The target is a putative pterin-4-alpha-carbinolamine dehydratase from Gammaproteobacteria.

Target sequence: MTLKQEHCEACRADAPAASQAEIGAWRDEIPDWKLIEEEGVQKLERQFSFPDFVAAMAFTGKVAALAEAEGHHPALLTEWGKVTVTWWSHKLRGLHRNDFICAARTDALAND

Starting minibinder sequence: DILEELFDFFKYYSPDEKEFFITLKYFLKLEDKGKVKVYFFDKNDKEISALEFLYYVFLNGKDSDDVKLLIEFLN

This is the structural model for those sequences.
């Protein structure tokens, strides 16, 4: 079962950290996402391109609906012709499998 | 409320413009409920008002990359 077919699970603040091997394997399914670090917090980030602001906003709404459905939430930066989506787990101040699931499902929304 | 009036006015434009305003209004309702923070910026990352943002997007520079929208979910 691939990441894009999975649903987010509840994430406890004491959830075990993902191993580097796990992160590496999960990143292989979402190769267009950058692993970044901001103020000591690891995050997944990808920029999506669109013809104009209206199309970018429509995609922003779709990602927000995914976030509400999964109970896991990103940061969304919407500009003319692009949306930057950033996933991380606030409770862990870092990455959980849910972030990779949501990144993969975000990619699927972009291909629709 | 001038933002409410603008939302009502613009919802009668094209289908794409109507969808845009519905989506923005949804996020502002989430902000009222304390679930998100909504920020508007110009191209230089200076914070601007929602009215100024709408003006740039639809009235004065809709083909321009002059503005940004940030949605931050609060947990």
């Amino acid at each position: 079962m691939t990441l894009k077919q999975e649903h987010c699970e509840a994430c406890r603040a004491d959830a075990p950290a993902a191993s580097q091997a796990e992160i590496g394997a999960w990143r292989d399914e979402i190769p267009d996402w950058k692993l970044i670090e901001e103020e000591g917090v690891q995050k997944l980030e990808r920029q999506f391109s669109f013809p104009d602001f209206v199309a970018a906003m429509a995609f922003t709404g779709k990602v927000a609906a995914l976030a509400e459905a999964e109970g896991h939430h990103p940061a969304l930066l919407t500009e003319w012709g692009k949306v930057t989506v950033t996933w991380w787990s606030h409770k862990l101040r870092g990455l959980h499998r849910n972030d990779f699931i949501c990144a993969a499902r975000t990619d699927a929304l972009a291909n629709d | 409320d001038i933002l409410e009036e603008l939302f009502d006015f613009f919802k009668y434009y094209s289908p794409d413009e109507k969808e845009f305003f519905i989506t923005l209004k949804y996020f502002l309702k989430l902000e009222d409920k304390g679930k998100v923070k909504v920020y508007f910026f110009d191209k230089n990352d200076k914070e601007i008002s929602a009215l100024e943002f709408l003006y740039y997007v639809f009235l004065n520079g809709k083909d321009s990359d002059d503005v940004k929208l940030l949605i931050e979910f609060l947990n």

All structures here are computed, and every binding outcome is a prediction from a modeled interface rather than a measurement.

## Variant 1: T23P and K35R

Together, the T23P and K35R substitutions are predicted to reduce affinity sharply. In the parent sequence, T23 in the binder's second helix rests against target M57, while loop residue K35 only grazes target E68. The variant has no reliable bound structure. Proline may disrupt the helix, but its effect cannot be separated from that of the arginine.

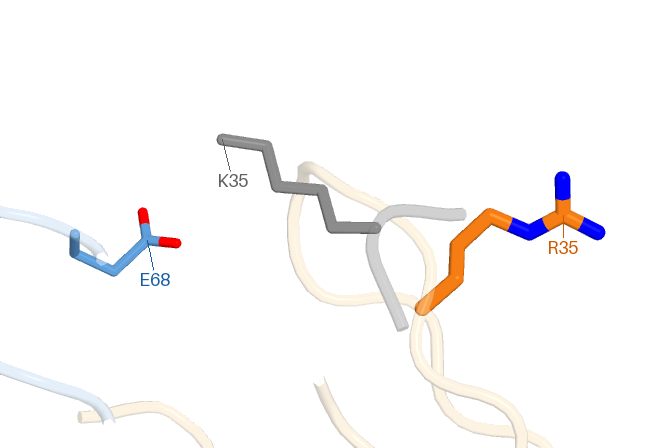
K35R near target E68, overlaid on the parent's pose, with the old side chain gray, the new one orange and the target blue. Here and below, any dashes link polar atoms that lie close in one sampled model; the text counts only contacts that most of the models share.

## Variant 2: V57L and S64L

With V57L and S64L, the binder likely ranks alongside the parent sequence. Binder V57, in the third helix, touches target F53, whereas L57 makes no consistent contact. In the following loop, S64 only brushes target W80, but L64 reaches target F53. One hydrophobic contact with that ring may simply replace another. The parent is kept.

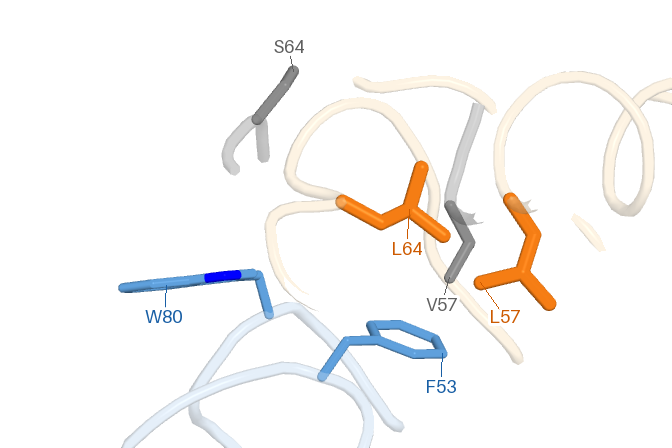
S64L and V57L with target F53 and W80, the parent overlaid on the variant's pose.

## Variant 3: L24A

The predicted effect of L24A on binding is strongly detrimental. Binder L24 lies in the second helix against target M57, and with alanine the model finds no dependable binding position. A methyl group probably leaves too much empty space beside the methionine or within the binder's own fold.

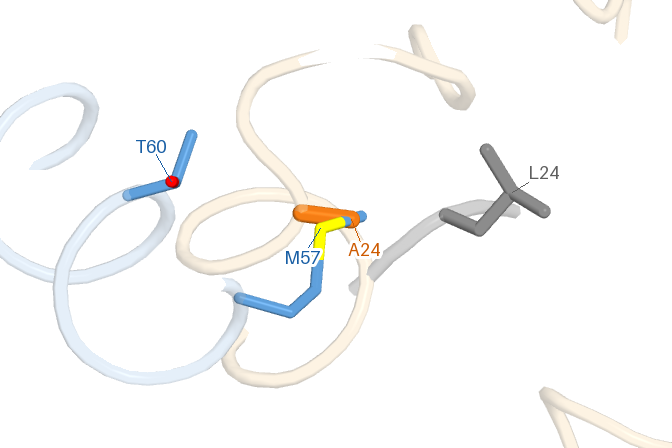
L24A near target M57 and T60, overlaid on the parent's pose.

## Variant 4: L69S

The L69S substitution is expected to reduce affinity greatly. L69, on the binder's second strand, contacts target M57 and T78, and its backbone hydrogen-bonds to that of T78. The serine variant cannot be placed on the target with confidence. Serine has the same backbone groups, so the strand pairing seems to need support from a larger, nonpolar side chain.

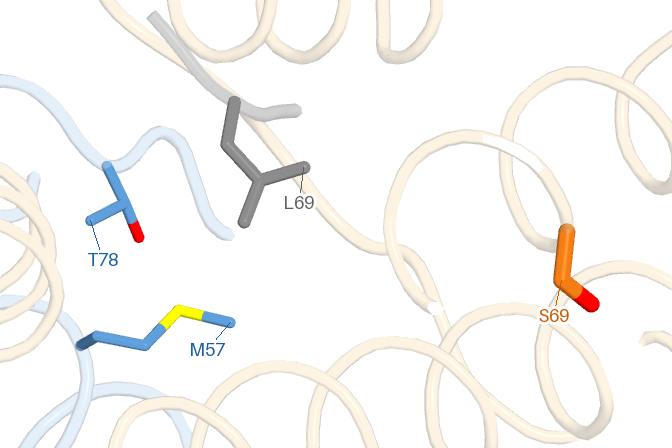
L69S near target M57 and T78, overlaid on the parent's pose.

## Variant 5: L24S

With L24S, the binder likely ranks far below the parent sequence. As with alanine, the leucine's contact with target M57 gives way to an uncertain complex. Serine is both small and polar, which reinforces the inference that this position needs hydrophobic bulk.

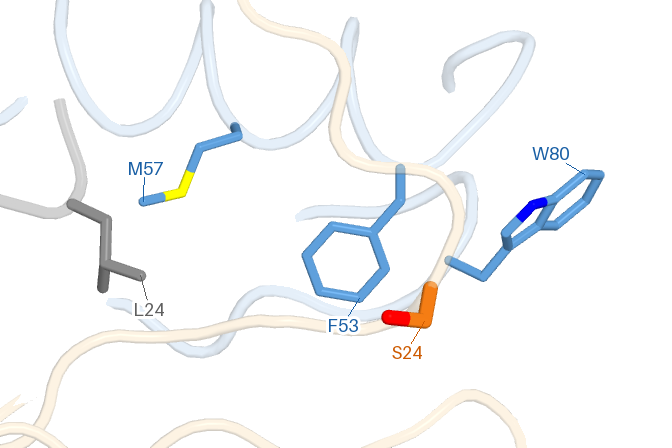
L24S near target F53, M57 and W80, overlaid on the parent's pose.

## Variant 6: L24I and F53Q

The modeled effect of L24I with F53Q is detrimental. Isoleucine preserves the contact with target M57. Binder F53, in the third helix, normally meets target F53, but glutamine makes no lasting contact. Binder D16 also leaves target V54, while D65 gains target W80. Losing the aromatic pair is a plausible cause, though the branched isoleucine could contribute.

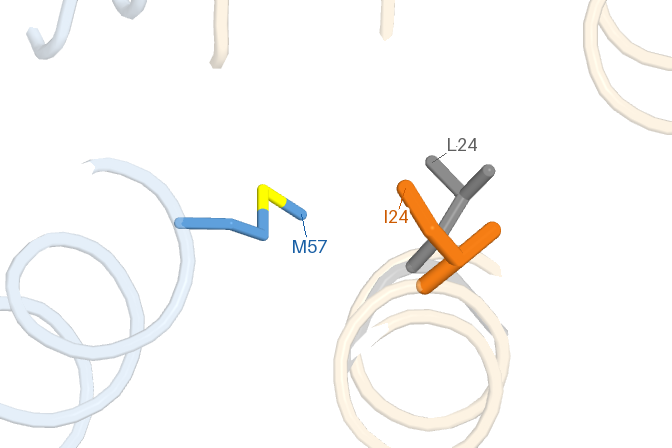
L24I beside target M57.

## Variant 7: L24F and L69K

The L24F and L69K substitutions are predicted to lower affinity severely. Both replace leucines that touch target M57, and no trustworthy complex emerges. Phenylalanine may crowd the site, and lysine brings a charge to a nonpolar patch. Either or both could be responsible.

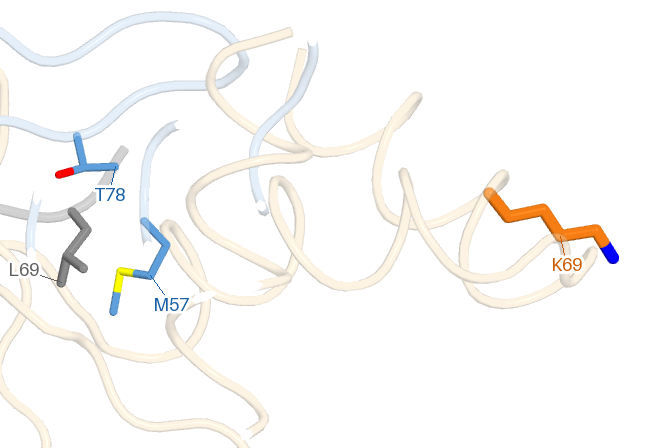
L69K near target M57 and T78, overlaid on the parent's pose.

## Variant 8: L70Y

With L70Y, the binder likely ranks above the parent sequence. L70, on the second strand, touches only target L77, whereas tyrosine lies across A75, L76 and L77. Its broad ring appears to cover more of this nonpolar target strand. Binder K68 also gains a contact with target L77, and D65 with target W80. L70Y is carried forward into the parent sequence.

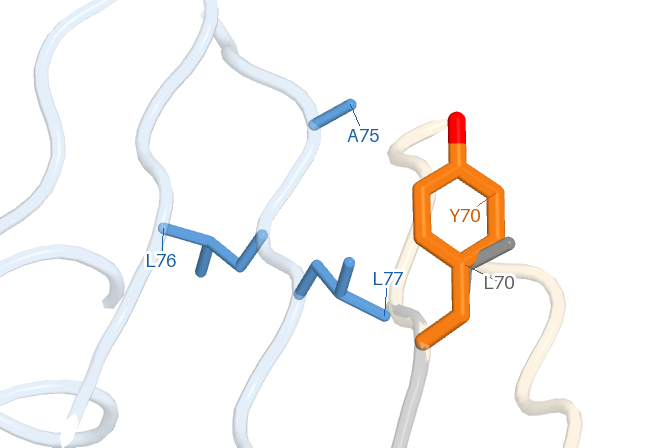
L70Y with target A75, L76 and L77.

## Variant 9: K68Y and F73N

The effect of K68Y with F73N on binding is predicted to be unfavorable. Both sit on the binder's second strand. Y68 keeps the lysine's contacts with target L77 and E79, though it has no positive charge to complement the glutamate. Binder F73 touches target A64, H73 and P74, while asparagine retains only H73. The lost ring coverage may explain the decline, but neither mutation is tested alone.

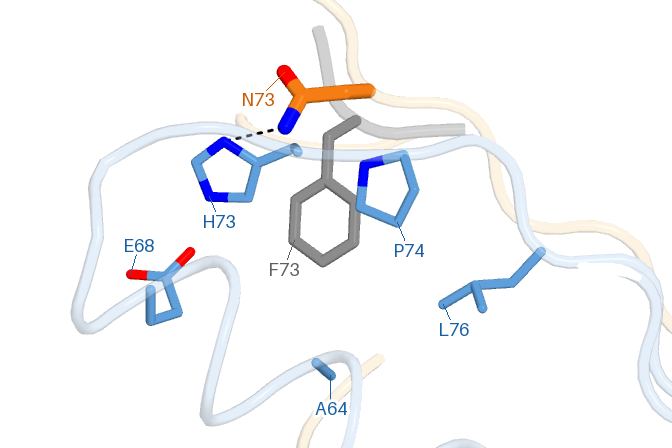
F73N with target A64, E68, H73, P74 and L76.

## Variant 10: F20Y and N75H

The F20Y and N75H substitutions are expected to weaken binding substantially. Binder F20, in the second helix, contacts target F53, V54 and M57, and tyrosine loses V54. At the binder's C-terminus, N75 hydrogen-bonds to target H73 and H90, while histidine touches both without those bonds. Contacts also shift elsewhere, with binder V57 leaving target F53 and K62 approaching target D52 and V54. A hydroxyl in a nonpolar patch and the missing hydrogen bonds could both be costly.

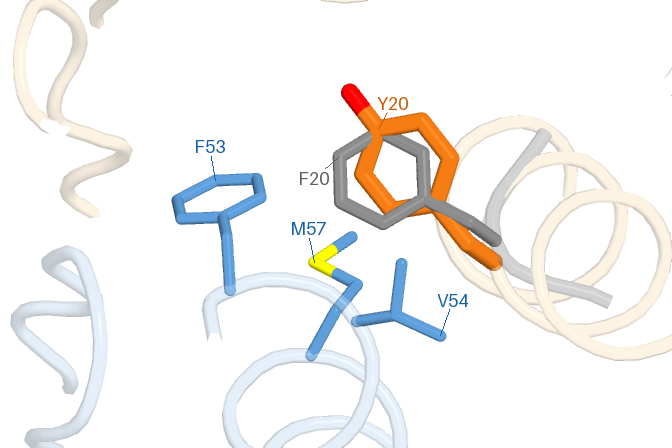
F20Y with target F53, V54 and M57.

## Variant 11: L69F

With L69F, the binder likely ranks below the parent sequence. Phenylalanine keeps the contacts with target M57 and T78, including the backbone hydrogen bond, and adds target F53 and T60. However, binder V57 loses target F53 and binder K68 loses target L77. The ring may be too bulky for this space, making its extra contacts at the expense of the surrounding fit.

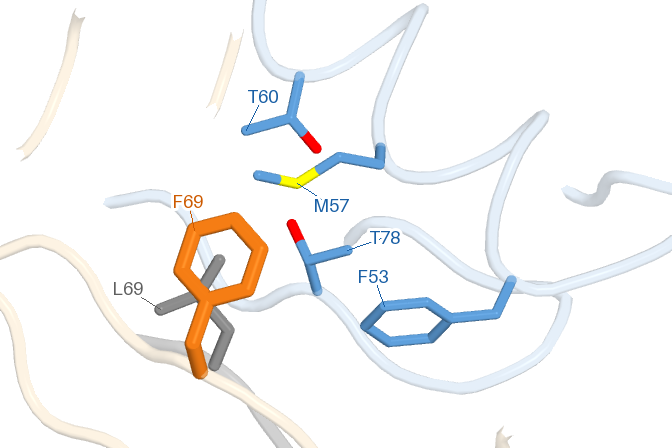
L69F with target F53, M57, T60 and T78.

## Variant 12: F53Y

The computed effect of F53Y on binding is detrimental. The binder's new tyrosine still meets target F53, and binder F27 gains target G61, so the contacts do not explain the decline. One possibility is that the hydroxyl sits poorly in hydrophobic surroundings, which would also fit the earlier glutamine variant.

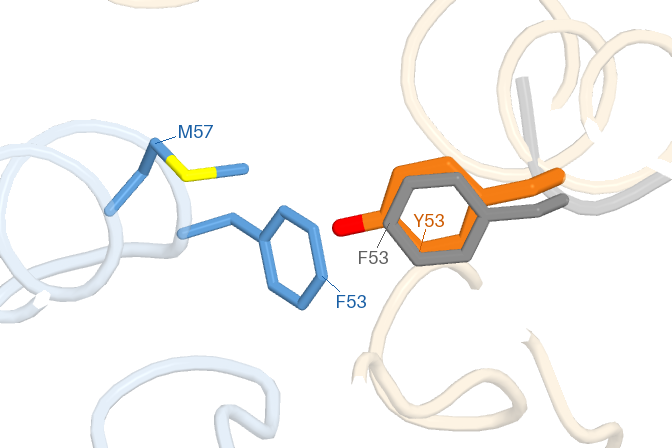
Binder F53Y with target F53 and M57.

## Variant 13: K62R and F73W

The K62R and F73W substitutions are predicted to enhance affinity. In the parent sequence, loop residue K62 has no persistent target contact. Arginine lies against target D52 and V54 and forms a salt bridge with D52, while backbone hydrogen bonds link this residue to target F53 and W80. Binder S64 and V67 also come to touch target F53.

On the second strand, W73 keeps the phenylalanine's contacts with target A64, H73 and P74, extends to L76 and hydrogen-bonds to E68. Its indole offers both a larger surface and an NH donor. The gain cannot be divided between the two mutations, and both enter the parent sequence.

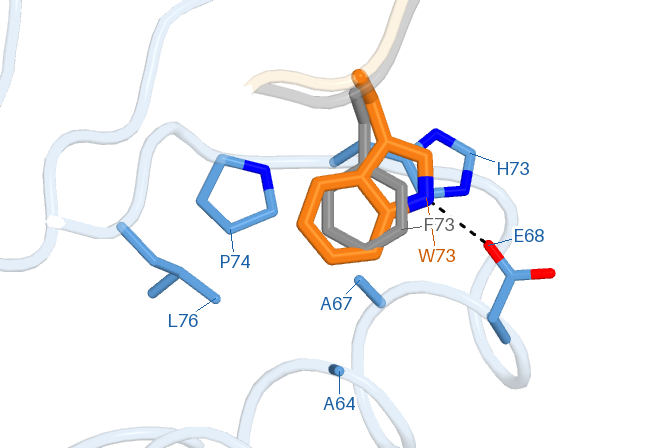
F73W with target A64, A67, E68, H73, P74 and L76.

## Variant 14: L69M and I71V

With L69M and I71V, the binder likely ranks level with the parent sequence. M69 still touches target M57, and both strand positions keep their backbone hydrogen bonds, 69 to target T78 and 71 to target L76. Binder L24 and F27 lose target M57, and Y70 loses target L76, with little apparent cost. Flexible, nonpolar methionine seems an adequate stand-in for leucine here. The parent is unchanged.

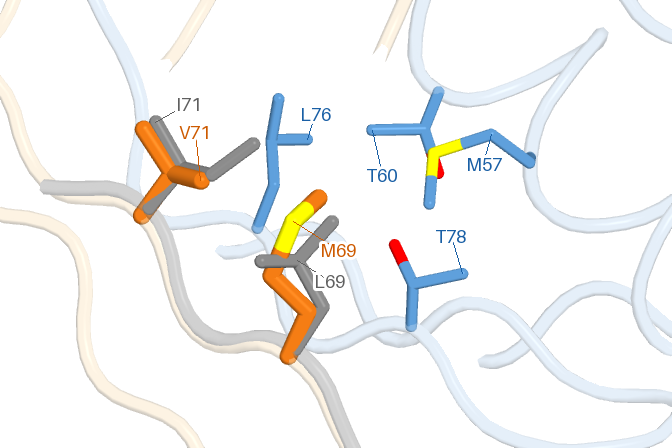
L69M and I71V with target M57, T60, L76 and T78.

## Variant 15: Y70E and I71V

The expected effect of Y70E with I71V is weaker binding. Where binder Y70 covers target A75, L76 and L77, glutamate only skims the two leucines. V71 retains the backbone bond to target L76. Replacing a ring with a charged group over this nonpolar surface is the likelier cause.

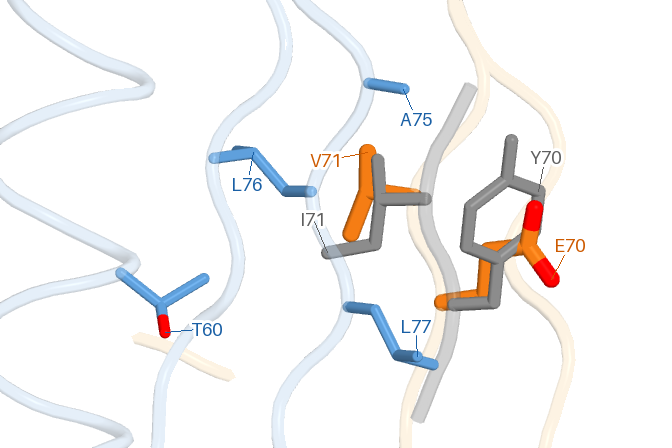
I71V and Y70E with target T60, A75, L76 and L77.

## Variant 16: I71V

The I71V substitution alone is predicted to be about neutral for affinity. The backbone hydrogen bond to target L76 persists, and binder E72 gains a contact with target A75. Both side chains are β-branched and suit a strand, so the missing methyl seems to matter little. This points to Y70E as the source of the previous decline. The parent keeps I71.

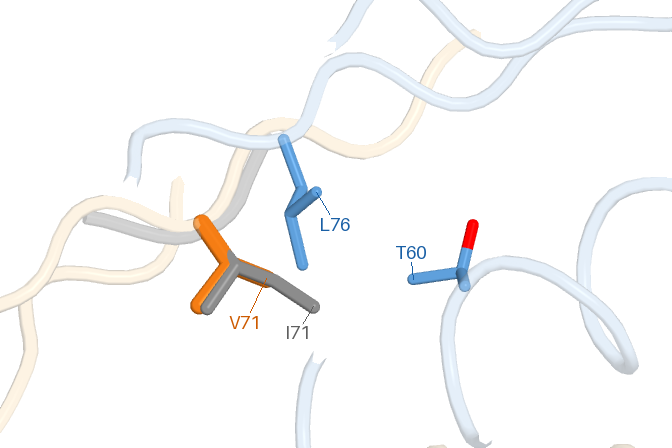
I71V with target T60 and L76.

## Variant 17: T23H and R62I

With T23H and R62I, the binder likely falls below the parent sequence. H23 keeps the second helix's contact with target M57 and adds A58. I62 touches only target V54, giving up the arginine's salt bridge to D52 and the backbone bonds to F53 and W80, although binder D63 now bonds to W80. Binder S64 and V67 also leave target F53. A loosened loop is a reasonable explanation, but the histidine's part is unresolved.

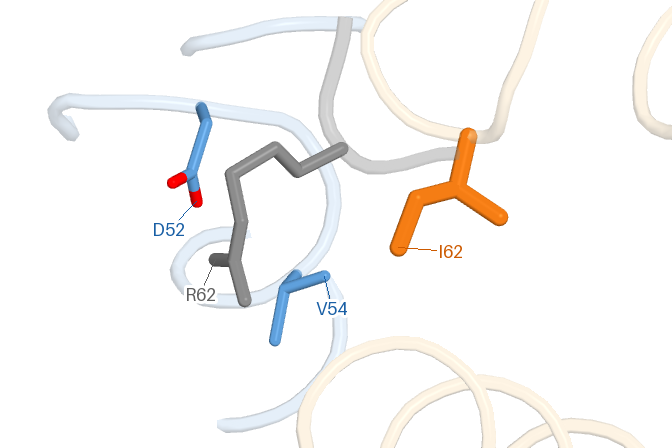
R62I with target D52 and V54.

## Variant 18: F53H and L69I

The predicted effect of F53H with L69I is unfavorable. Binder H53 still meets target F53. I69 keeps target M57 and the backbone bond to T78 and also reaches target F53, while binder K68 loses target L77. These small changes do not clearly account for the result. Histidine's polarity would fit the other replacements at position 53, but isoleucine's shape may also matter.

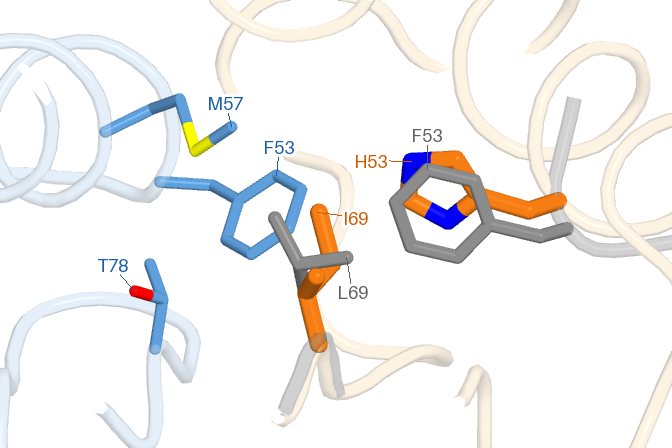
L69I and F53H with target F53, M57 and T78.

## Final design and target preferences

The best design is variant 13, which carries K62R, L70Y and F73W. It has a confidently modeled interface and is predicted to bind far better than the starting design.

Final sequence: DILEELFDFFKYYSPDEKEFFITLKYFLKLEDKGKVKVYFFDKNDKEISALEFLYYVFLNGRDSDDVKLYIEWLN

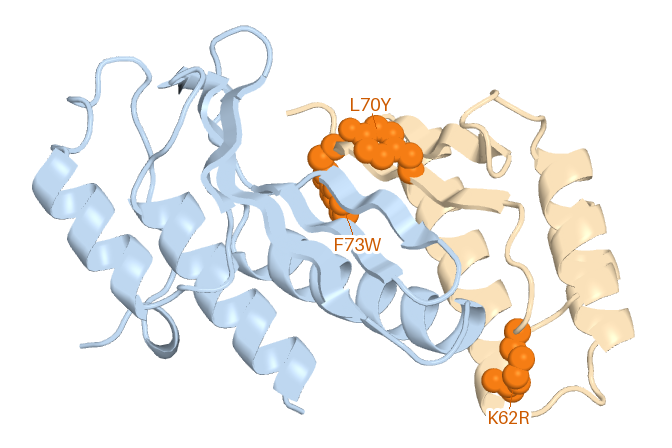
The final complex, with the target pale blue, the binder pale orange and the side chains that differ from the start as orange spheres.

The predictions favor a close hydrophobic fit around target F53, V54 and M57, supplied by binder F20, L24, F27, F53, V57 and L69. Leucine is the safest choice at 24 and 69, with methionine apparently tolerated at 69. Avoid small side chains at either position and phenylalanine at 69. Position 53 favors phenylalanine, since every variant with a more polar residue there ranks lower.

Along the target's strand, the predictions favor backbone pairing of binder 69 with T78 and binder 71 with L76. Isoleucine or valine serves at 71. Position 70 prefers tyrosine over target A75, L76 and L77, and glutamate should be avoided there.

At the edges, the favored design pairs target acids with complementary groups: R62 with D52, K68 with E79, K35 with E68, and the large W73 ring, which also hydrogen-bonds to E68. The evidence for these choices comes from paired mutations and is less certain, as is the case against proline at 23, tyrosine at 20 and histidine at 75.